# Reading a nanobody's interface with a LAMTOR3-like protein

The starting design is a 115-residue nanobody that lies across the helices at the two ends of its target's sequence. That target is ragulator complex protein LAMTOR3-like from Homosclerophorida, or possibly one domain of it.

Target sequence: MAEEVQEYFKLILPTIEGLEAIVVTDKDGIPIAKASSGSVPQLALKPAFLSTFAMASEQANKLGLSQNKSIICMYSGHQLVQFNYHPVVVSLIAQESANTGSLLAVENEIQRALAELRNAVEFS

Starting nanobody: QVQLQESGGGLVQAGGSLRLSCAASGSDVSDGSMTWYRQAPGKQREWVATMFKSGRLRYASSVEGRFTLSRDNAKNTVYLQMNSLKPEDTAVYYCNLLRNDEQYWGQGTQVTVSS

Predicted starting complex, target first:
Amino acid sequence: MAEEVQEYFKLILPTIEGLEAIVVTDKDGIPIAKASSGSVPQLALKPAFLSTFAMASEQANKLGLSQNKSIICMYSGHQLVQFNYHPVVVSLIAQESANTGSLLAVENEIQRALAELRNAVEFS
Amino acid sequence: QVQLQESGGGLVQAGGSLRLSCAASGSDVSDGSMTWYRQAPGKQREWVATMFKSGRLRYASSVEGRFTLSRDNAKNTVYLQMNSLKPEDTAVYYCNLLRNDEQYWGQGTQVTVSS
Repeated sequence: MAEEVQEYFKLILPTIEGLEAIVVTDKDGIPIAKASSGSVPQLALKPAFLSTFAMASEQANKLGLSQNKSIICMYSGHQLVQFNYHPVVVSLIAQESANTGSLLAVENEIQRALAELRNAVEFS
Repeated sequence: QVQLQESGGGLVQAGGSLRLSCAASGSDVSDGSMTWYRQAPGKQREWVATMFKSGRLRYASSVEGRFTLSRDNAKNTVYLQMNSLKPEDTAVYYCNLLRNDEQYWGQGTQVTVSS
């Protein structure tokens, strides 16, 4: 089941220009499923890095703009899009030049895949 | 020597239907995940649908409700039934088998949907 989600990520990763990794973790950054290309910085895949989203999202919740759903970080060579899909965090790592709107559209497809996986586990 | 052969492409008017076939040799279609991709000229290759080894089906949101995967194990073939076709479905459709972390590709079949 996690293997099937990971297989799905491997199948869609190369179809999205500039996307280098899809990683699903718990809030502590522990991987549940992932796919990556050889060009992704390996430090960006580490739990210590990926777990910073939960801390950043919690601080963002305090801004009076309701619940934070995602954080987009634009680096000089990369984009990082992280979003909550309780109880997991989804992290997309892409080239700076990648179309951010396309990355957000991938988020929806990933959420659908994760929801179906949870349902299959609960009913099997 | 795993080989995949697509067939069933052609020209169809918008709103019409086509059924694509992907026949495999050298491996059973049930030994891995069977995927359809498509690529229109000048565009990135797009994921369309997958039948996982478990038999579970997944479709891209752009085709869900219109396209249906099925399998005939006796013919060692996976089908993609495409209904309510739109001009934006025009592309070369490729069949893919993912088995033991290896991908095998067919040659592609052209689908053209005229308005």

Every structure and binding effect here is a computed estimate, with no measurement behind it. Numbering runs sequentially along each chain, without an antibody scheme.

At the target's N-terminal helix, the nanobody's Trp47 and Phe52 rest against Tyr8, its Tyr37, Thr50 and Leu98 gather around Leu11, and its Ser33, Ser54 and Asp101 make polar contacts. At the C-terminal helix, its Arg56 and Arg58 pair with Glu116, its Ser61 with Glu109 and its Glu64 with Arg112.

Each round makes one change to the parent sequence, meaning the best design so far.

## CDR2 and the start of the target's first helix

The nanobody's Phe52 lies against target Glu4 and Tyr8. Does Phe52→Asn improve affinity? No, predicted affinity drops sharply, and Phe52 stays. The variant has no reliable placement on the target, plausibly because a small polar amide cannot replace the ring's packing surface.

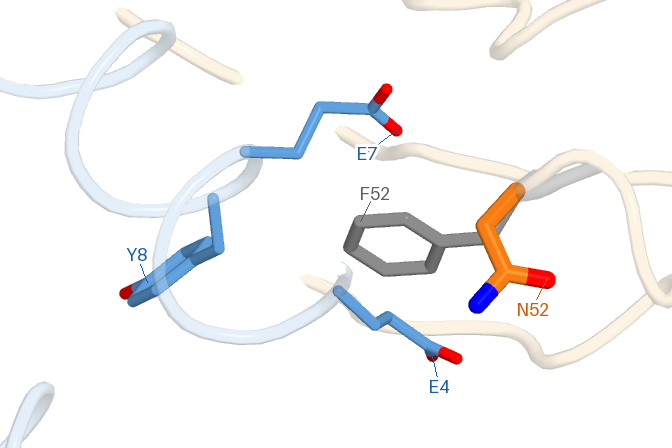
Phe52→Asn laid onto the earlier design's pose, with the old side chain in gray, the new one in orange and target Glu4, Glu7 and Tyr8 in blue. Dashes in these pictures mark polar contacts in a single prediction; only those that persist from model to model count as bonds in the text.

The nanobody's Arg56 forms salt bridges with target Glu4 and Glu116. Is Arg56→Thr a gain-of-affinity change? No, modelled affinity is about the same, and the parent sequence stands. Threonine hydrogen-bonds to Glu4, while binder Gln44 loses its contact with target Glu17. The salt bridges may be worth little, as is common for charge pairs exposed to water.

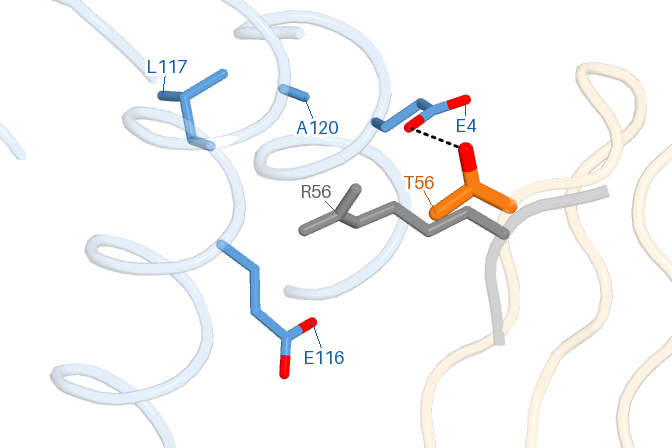
Arg56→Thr with target Glu4, Glu116, Leu117 and Ala120.

Back at the ring that meets target Glu4 and Tyr8, does Phe52→Val do anything to binding? Yes, it is predicted to weaken it greatly, so it is set aside. No dependable bound structure emerges. Valine is nonpolar but short and branched, which suggests that hydrophobicity alone is insufficient here.

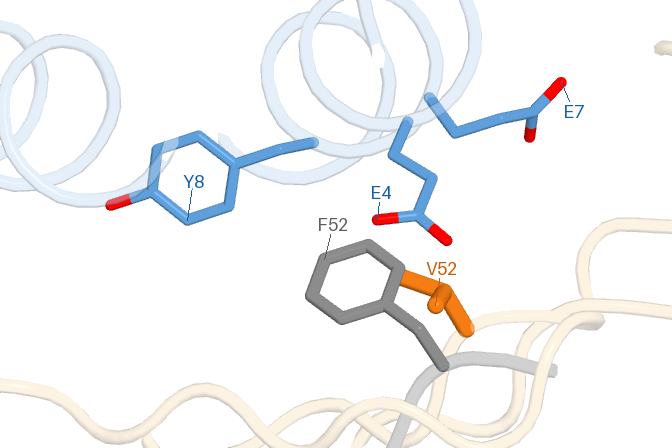
Phe52→Val beside target Glu4, Glu7 and Tyr8.

The nanobody's Ser54 hydrogen-bonds to target Glu4. Can Ser54→Asn improve affinity? No, computed affinity drops, and serine is kept. Asparagine only grazes Glu4, and the binder also loses the Gln44 contact with target Glu17 and a Ser61 hydrogen bond to target Glu109. The longer amide probably lacks the geometry to replace the hydroxyl.

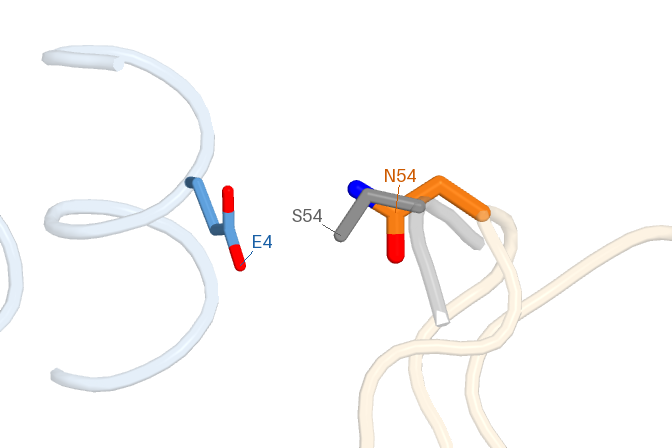
Ser54→Asn next to target Glu4.

## The CDR1 side of the interface

The nanobody's Thr35 makes only glancing contact with target Leu11. Is Thr35→Leu a gain for affinity? No, it greatly reduces predicted affinity and is dropped. There is no trustworthy complex to inspect, but leucine may be too bulky for this spot, even with a hydrophobic partner nearby.

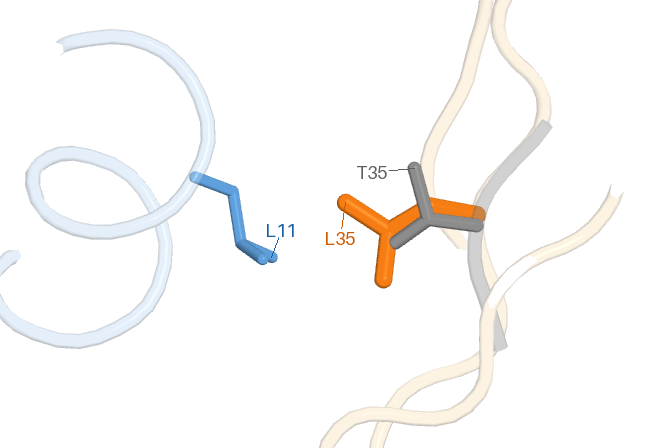
Thr35→Leu near target Leu11.

The nanobody's Ser33 hydrogen-bonds to target Glu7. Does Ser33→Gly affect binding at all? Yes, modelled binding is far weaker, and Ser33 remains. The variant's position on the target is uncertain. Glycine removes the hydroxyl and makes the backbone more flexible, and either could account for the loss.

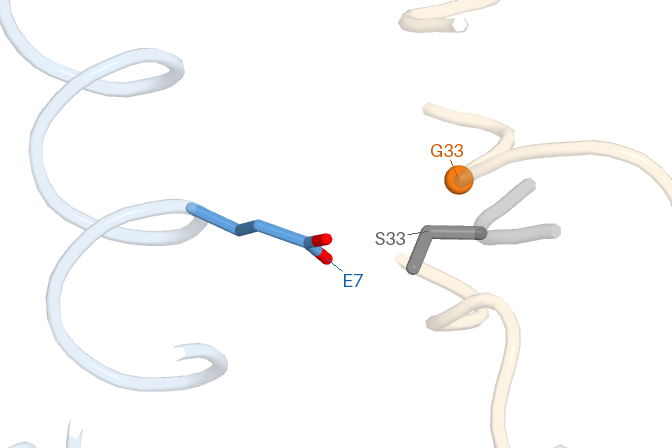
Ser33→Gly with target Glu7.

## Around the target's Glu7 and Leu11

In CDR3, Leu98 sits against target Glu7 and Leu11. Does Leu98→Tyr improve the nanobody's affinity? Yes, predicted affinity improves, and Tyr98 enters the parent sequence. Tyrosine touches the same residues, so new partners do not explain the gain. Its broad ring may simply cover them better.

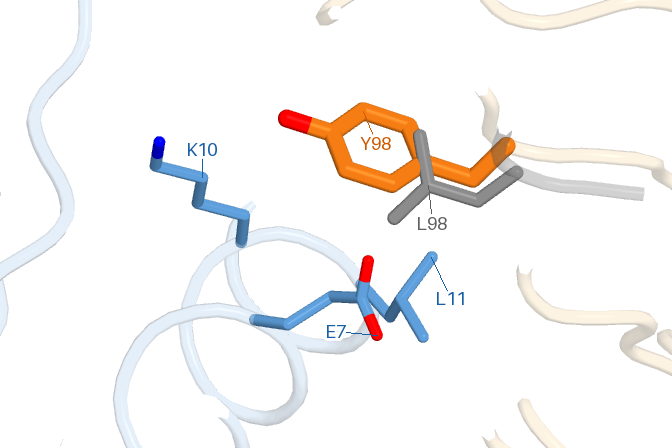
Leu98→Tyr among target Glu7, Lys10 and Leu11.

In this new parent sequence, Phe52 touches target Glu4, Glu7 and Tyr8. Is Phe52→His a change that raises affinity? No, computed affinity falls steeply, and phenylalanine is retained. The variant cannot be placed with confidence. Histidine is aromatic but smaller and more polar, so together with asparagine and valine it points to a need for a large, nonpolar ring.

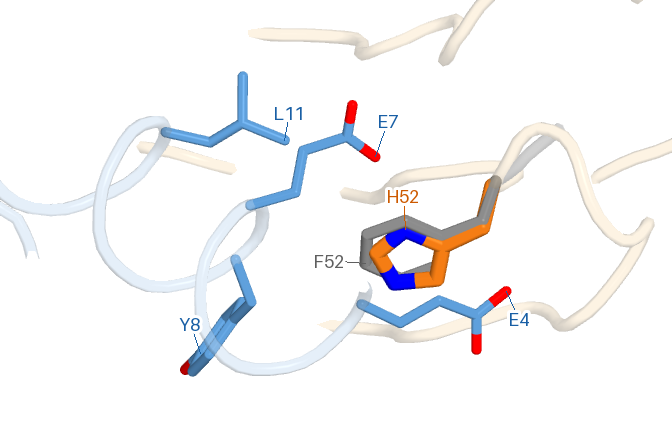
Phe52→His laid onto the earlier design's pose, with target Glu4, Glu7, Tyr8 and Leu11.

The nanobody's Tyr98 now covers target Glu7 and Leu11. Does Tyr98→Arg make any difference to binding? Yes, it is expected to weaken it severely, so Tyr98 stays. No convincing bound arrangement appears. Arginine could in principle pair with Glu7, but its charge probably suits Leu11 poorly and may be repelled by target Lys10.

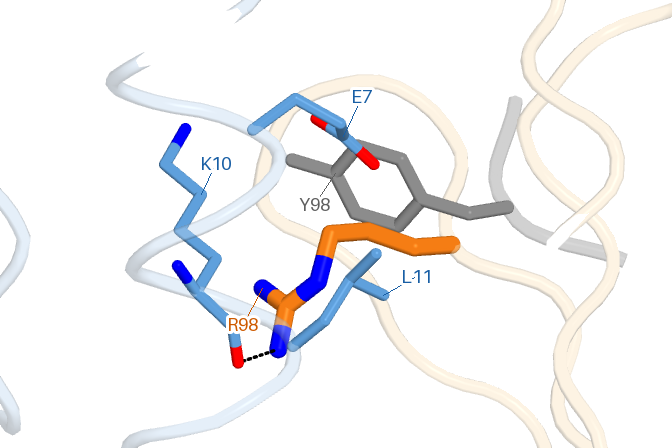
Tyr98→Arg with target Glu7, Lys10 and Leu11.

From CDR2, Thr50 also presses on target Leu11. Would Thr50→Ser improve affinity? No, predicted affinity drops a long way, and the change is discarded. Serine scarcely reaches Leu11. Binder Ser61 loses a hydrogen bond to target Glu109, although binder Tyr98 gains one to target Lys10. Serine lacks only threonine's methyl group, so that small piece of packing appears to matter a great deal.

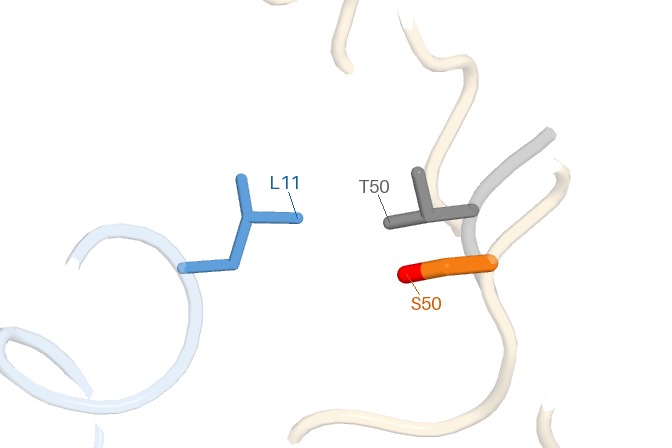
Thr50→Ser beside target Leu11.

Returning to the nanobody serine that hydrogen-bonds to target Glu7, is Ser33→Tyr a gain-of-affinity change? No, modelled affinity is much lower, and the parent sequence is unchanged. How the variant would sit is unresolved. Tyrosine carries its hydroxyl at the end of a bulky ring, and since glycine also fares badly, the site seems to need a hydrogen bond at short reach.

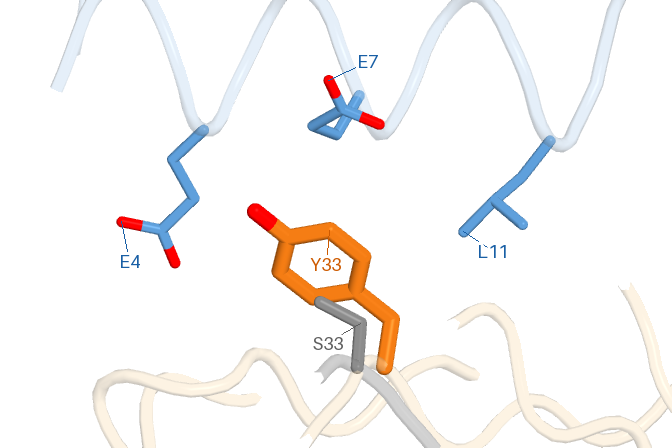
Ser33→Tyr with target Glu4, Glu7 and Leu11.

## The CDR3 and CDR2 flanks

Gln103 in CDR3 has no consistent contact with the target. Does Gln103→Phe do anything to binding? Yes, it strengthens predicted binding, and Phe103 is carried forward alongside Tyr98. The ring settles against target Lys10, Leu11 and Pro14. Binder Tyr98 also gains packing with Lys10, binder Trp105 meets Pro14, and binder Gln44 hydrogen-bonds to target Ser102. The likely benefit is a wider nonpolar patch around Leu11.

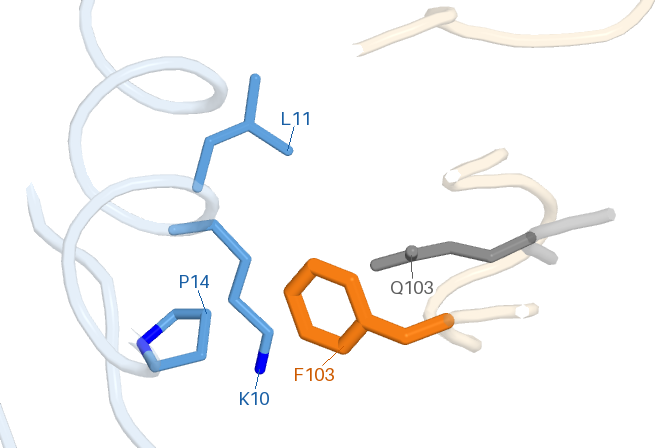
Gln103→Phe with target Lys10, Leu11 and Pro14.

The nanobody's Arg56 now touches target Met1 and forms a salt bridge with target Glu4. Does Arg56→Ser improve affinity? No, computed affinity holds roughly steady, and Arg56 stays. Like threonine earlier, serine hydrogen-bonds to Glu4, suggesting that a small hydroxyl serves about as well here as a positive charge.

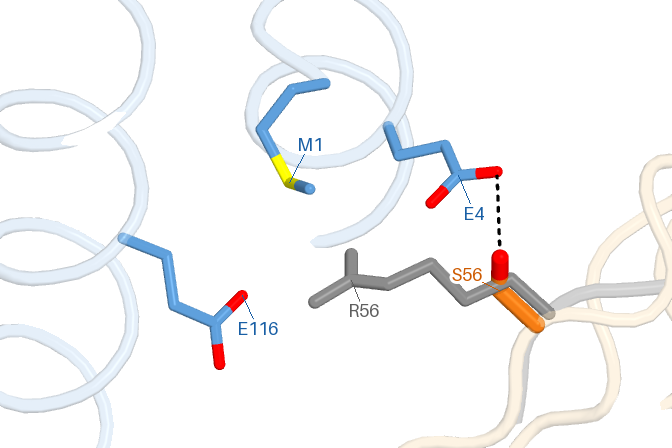
Arg56→Ser near target Met1, Glu4 and Glu116.

The nanobody's Phe103 rests on target Lys10, Leu11 and Pro14. Is Phe103→Asp a gain for affinity? No, it cuts predicted affinity drastically and is not kept. No reliable complex results. Any attraction to Lys10 is probably outweighed by losing the ring and putting a charge beside nonpolar residues.

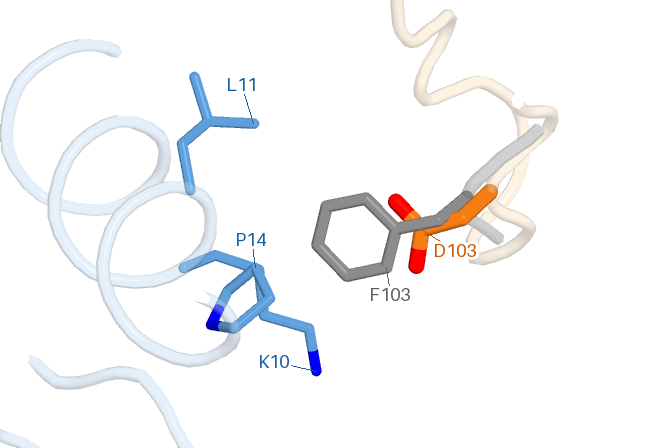
Phe103→Asp beside target Lys10, Leu11 and Pro14.

## Where CDR2 spans the two helices

The nanobody's Arg58 leans on target Tyr8 and forms a salt bridge with target Glu116. Does Arg58→Leu alter binding at all? Yes, modelled binding is stronger, and Leu58 joins the parent sequence. Leucine fits against target Tyr8, Ala113 and Glu116. Elsewhere, binder Gln44 trades target Ser102 for Glu17, and binder Phe103 loses touch with target Lys10 and Pro14. Compact nonpolar packing between the helices seems to be worth more than the salt bridge.

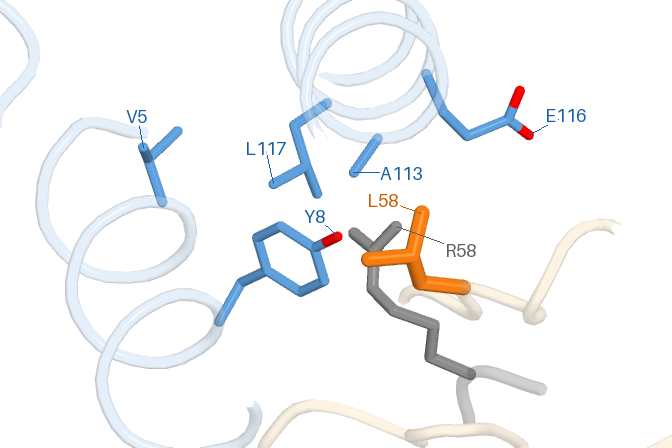
Arg58→Leu among target Val5, Tyr8, Ala113, Glu116 and Leu117.

With that leucine against target Tyr8, Ala113 and Glu116, can Leu58→Glu improve affinity? No, predicted affinity drops sharply, and Leu58 is retained. Glutamate finds no lasting partner, and the nanobody shifts. Its Trp47 leaves target Tyr8 and Ile12 for Leu11, its Tyr37 picks up target Pro14, and its Gln44 moves from target Glu17 to Ser102. Repulsion from Glu116, added to the lost packing, is a likely cause.

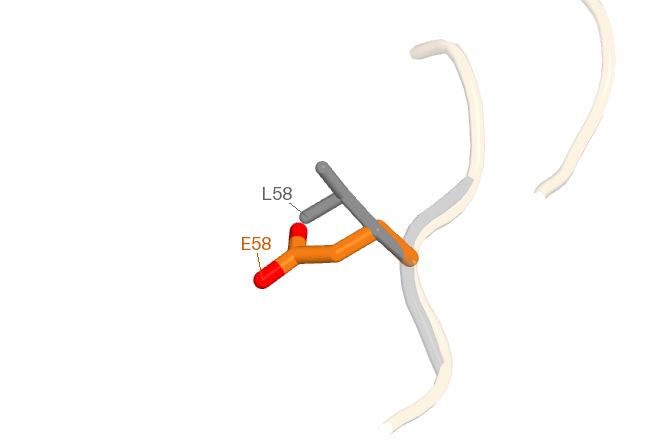
Leu58→Glu, with the earlier binder laid onto the variant's pose.

## The interface as a whole

The best design carries Arg58→Leu/Leu98→Tyr/Gln103→Phe. It is predicted to bind far better than the starting nanobody, and its interface is modelled with confidence.

Final sequence: QVQLQESGGGLVQAGGSLRLSCAASGSDVSDGSMTWYRQAPGKQREWVATMFKSGRLLYASSVEGRFTLSRDNAKNTVYLQMNSLKPEDTAVYYCNLYRNDEFYWGQGTQVTVSS

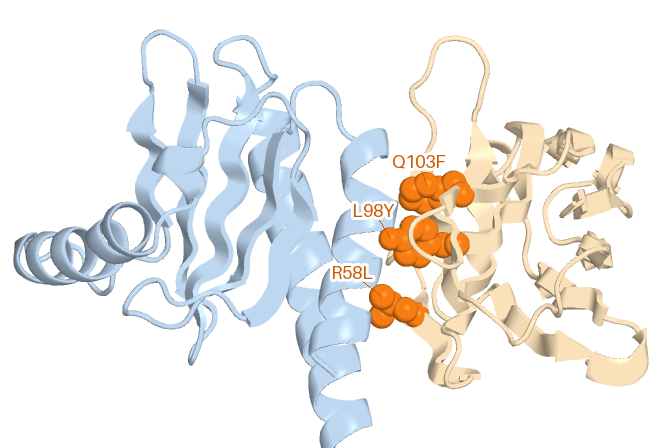
The final complex, with the target in pale blue, the nanobody in pale orange and the side chains that differ from the start as orange spheres.

The predictions favor a binder that surrounds target Leu11 and Tyr8 with well-fitted, largely nonpolar side chains. Around Leu11, that means threonine at binder position 50, tyrosine at 98 and phenylalanine at 103. Toward Tyr8 and the C-terminal helix, it means leucine at 58 and phenylalanine at 52, whose ring lies against target Glu4 and Leu117 in the final model.

They also favor short hydroxyl side chains at binder positions 33 and 54, facing target Glu7 and Glu4, while position 56 accepts arginine, threonine or serine. The binder's Tyr37, Gln44, Trp47, Ser61, Glu64 and Asp101 make contacts too, but no round tests them directly.

The changes to avoid, by these predictions, are glutamate at binder position 58, arginine at 98, aspartate at 103, smaller side chains at 50 or 52, glycine at 33, and added bulk at 33, 35 or 54. Although this face of the target carries many charges, the modelled gains come from uncharged side chains that pack against it.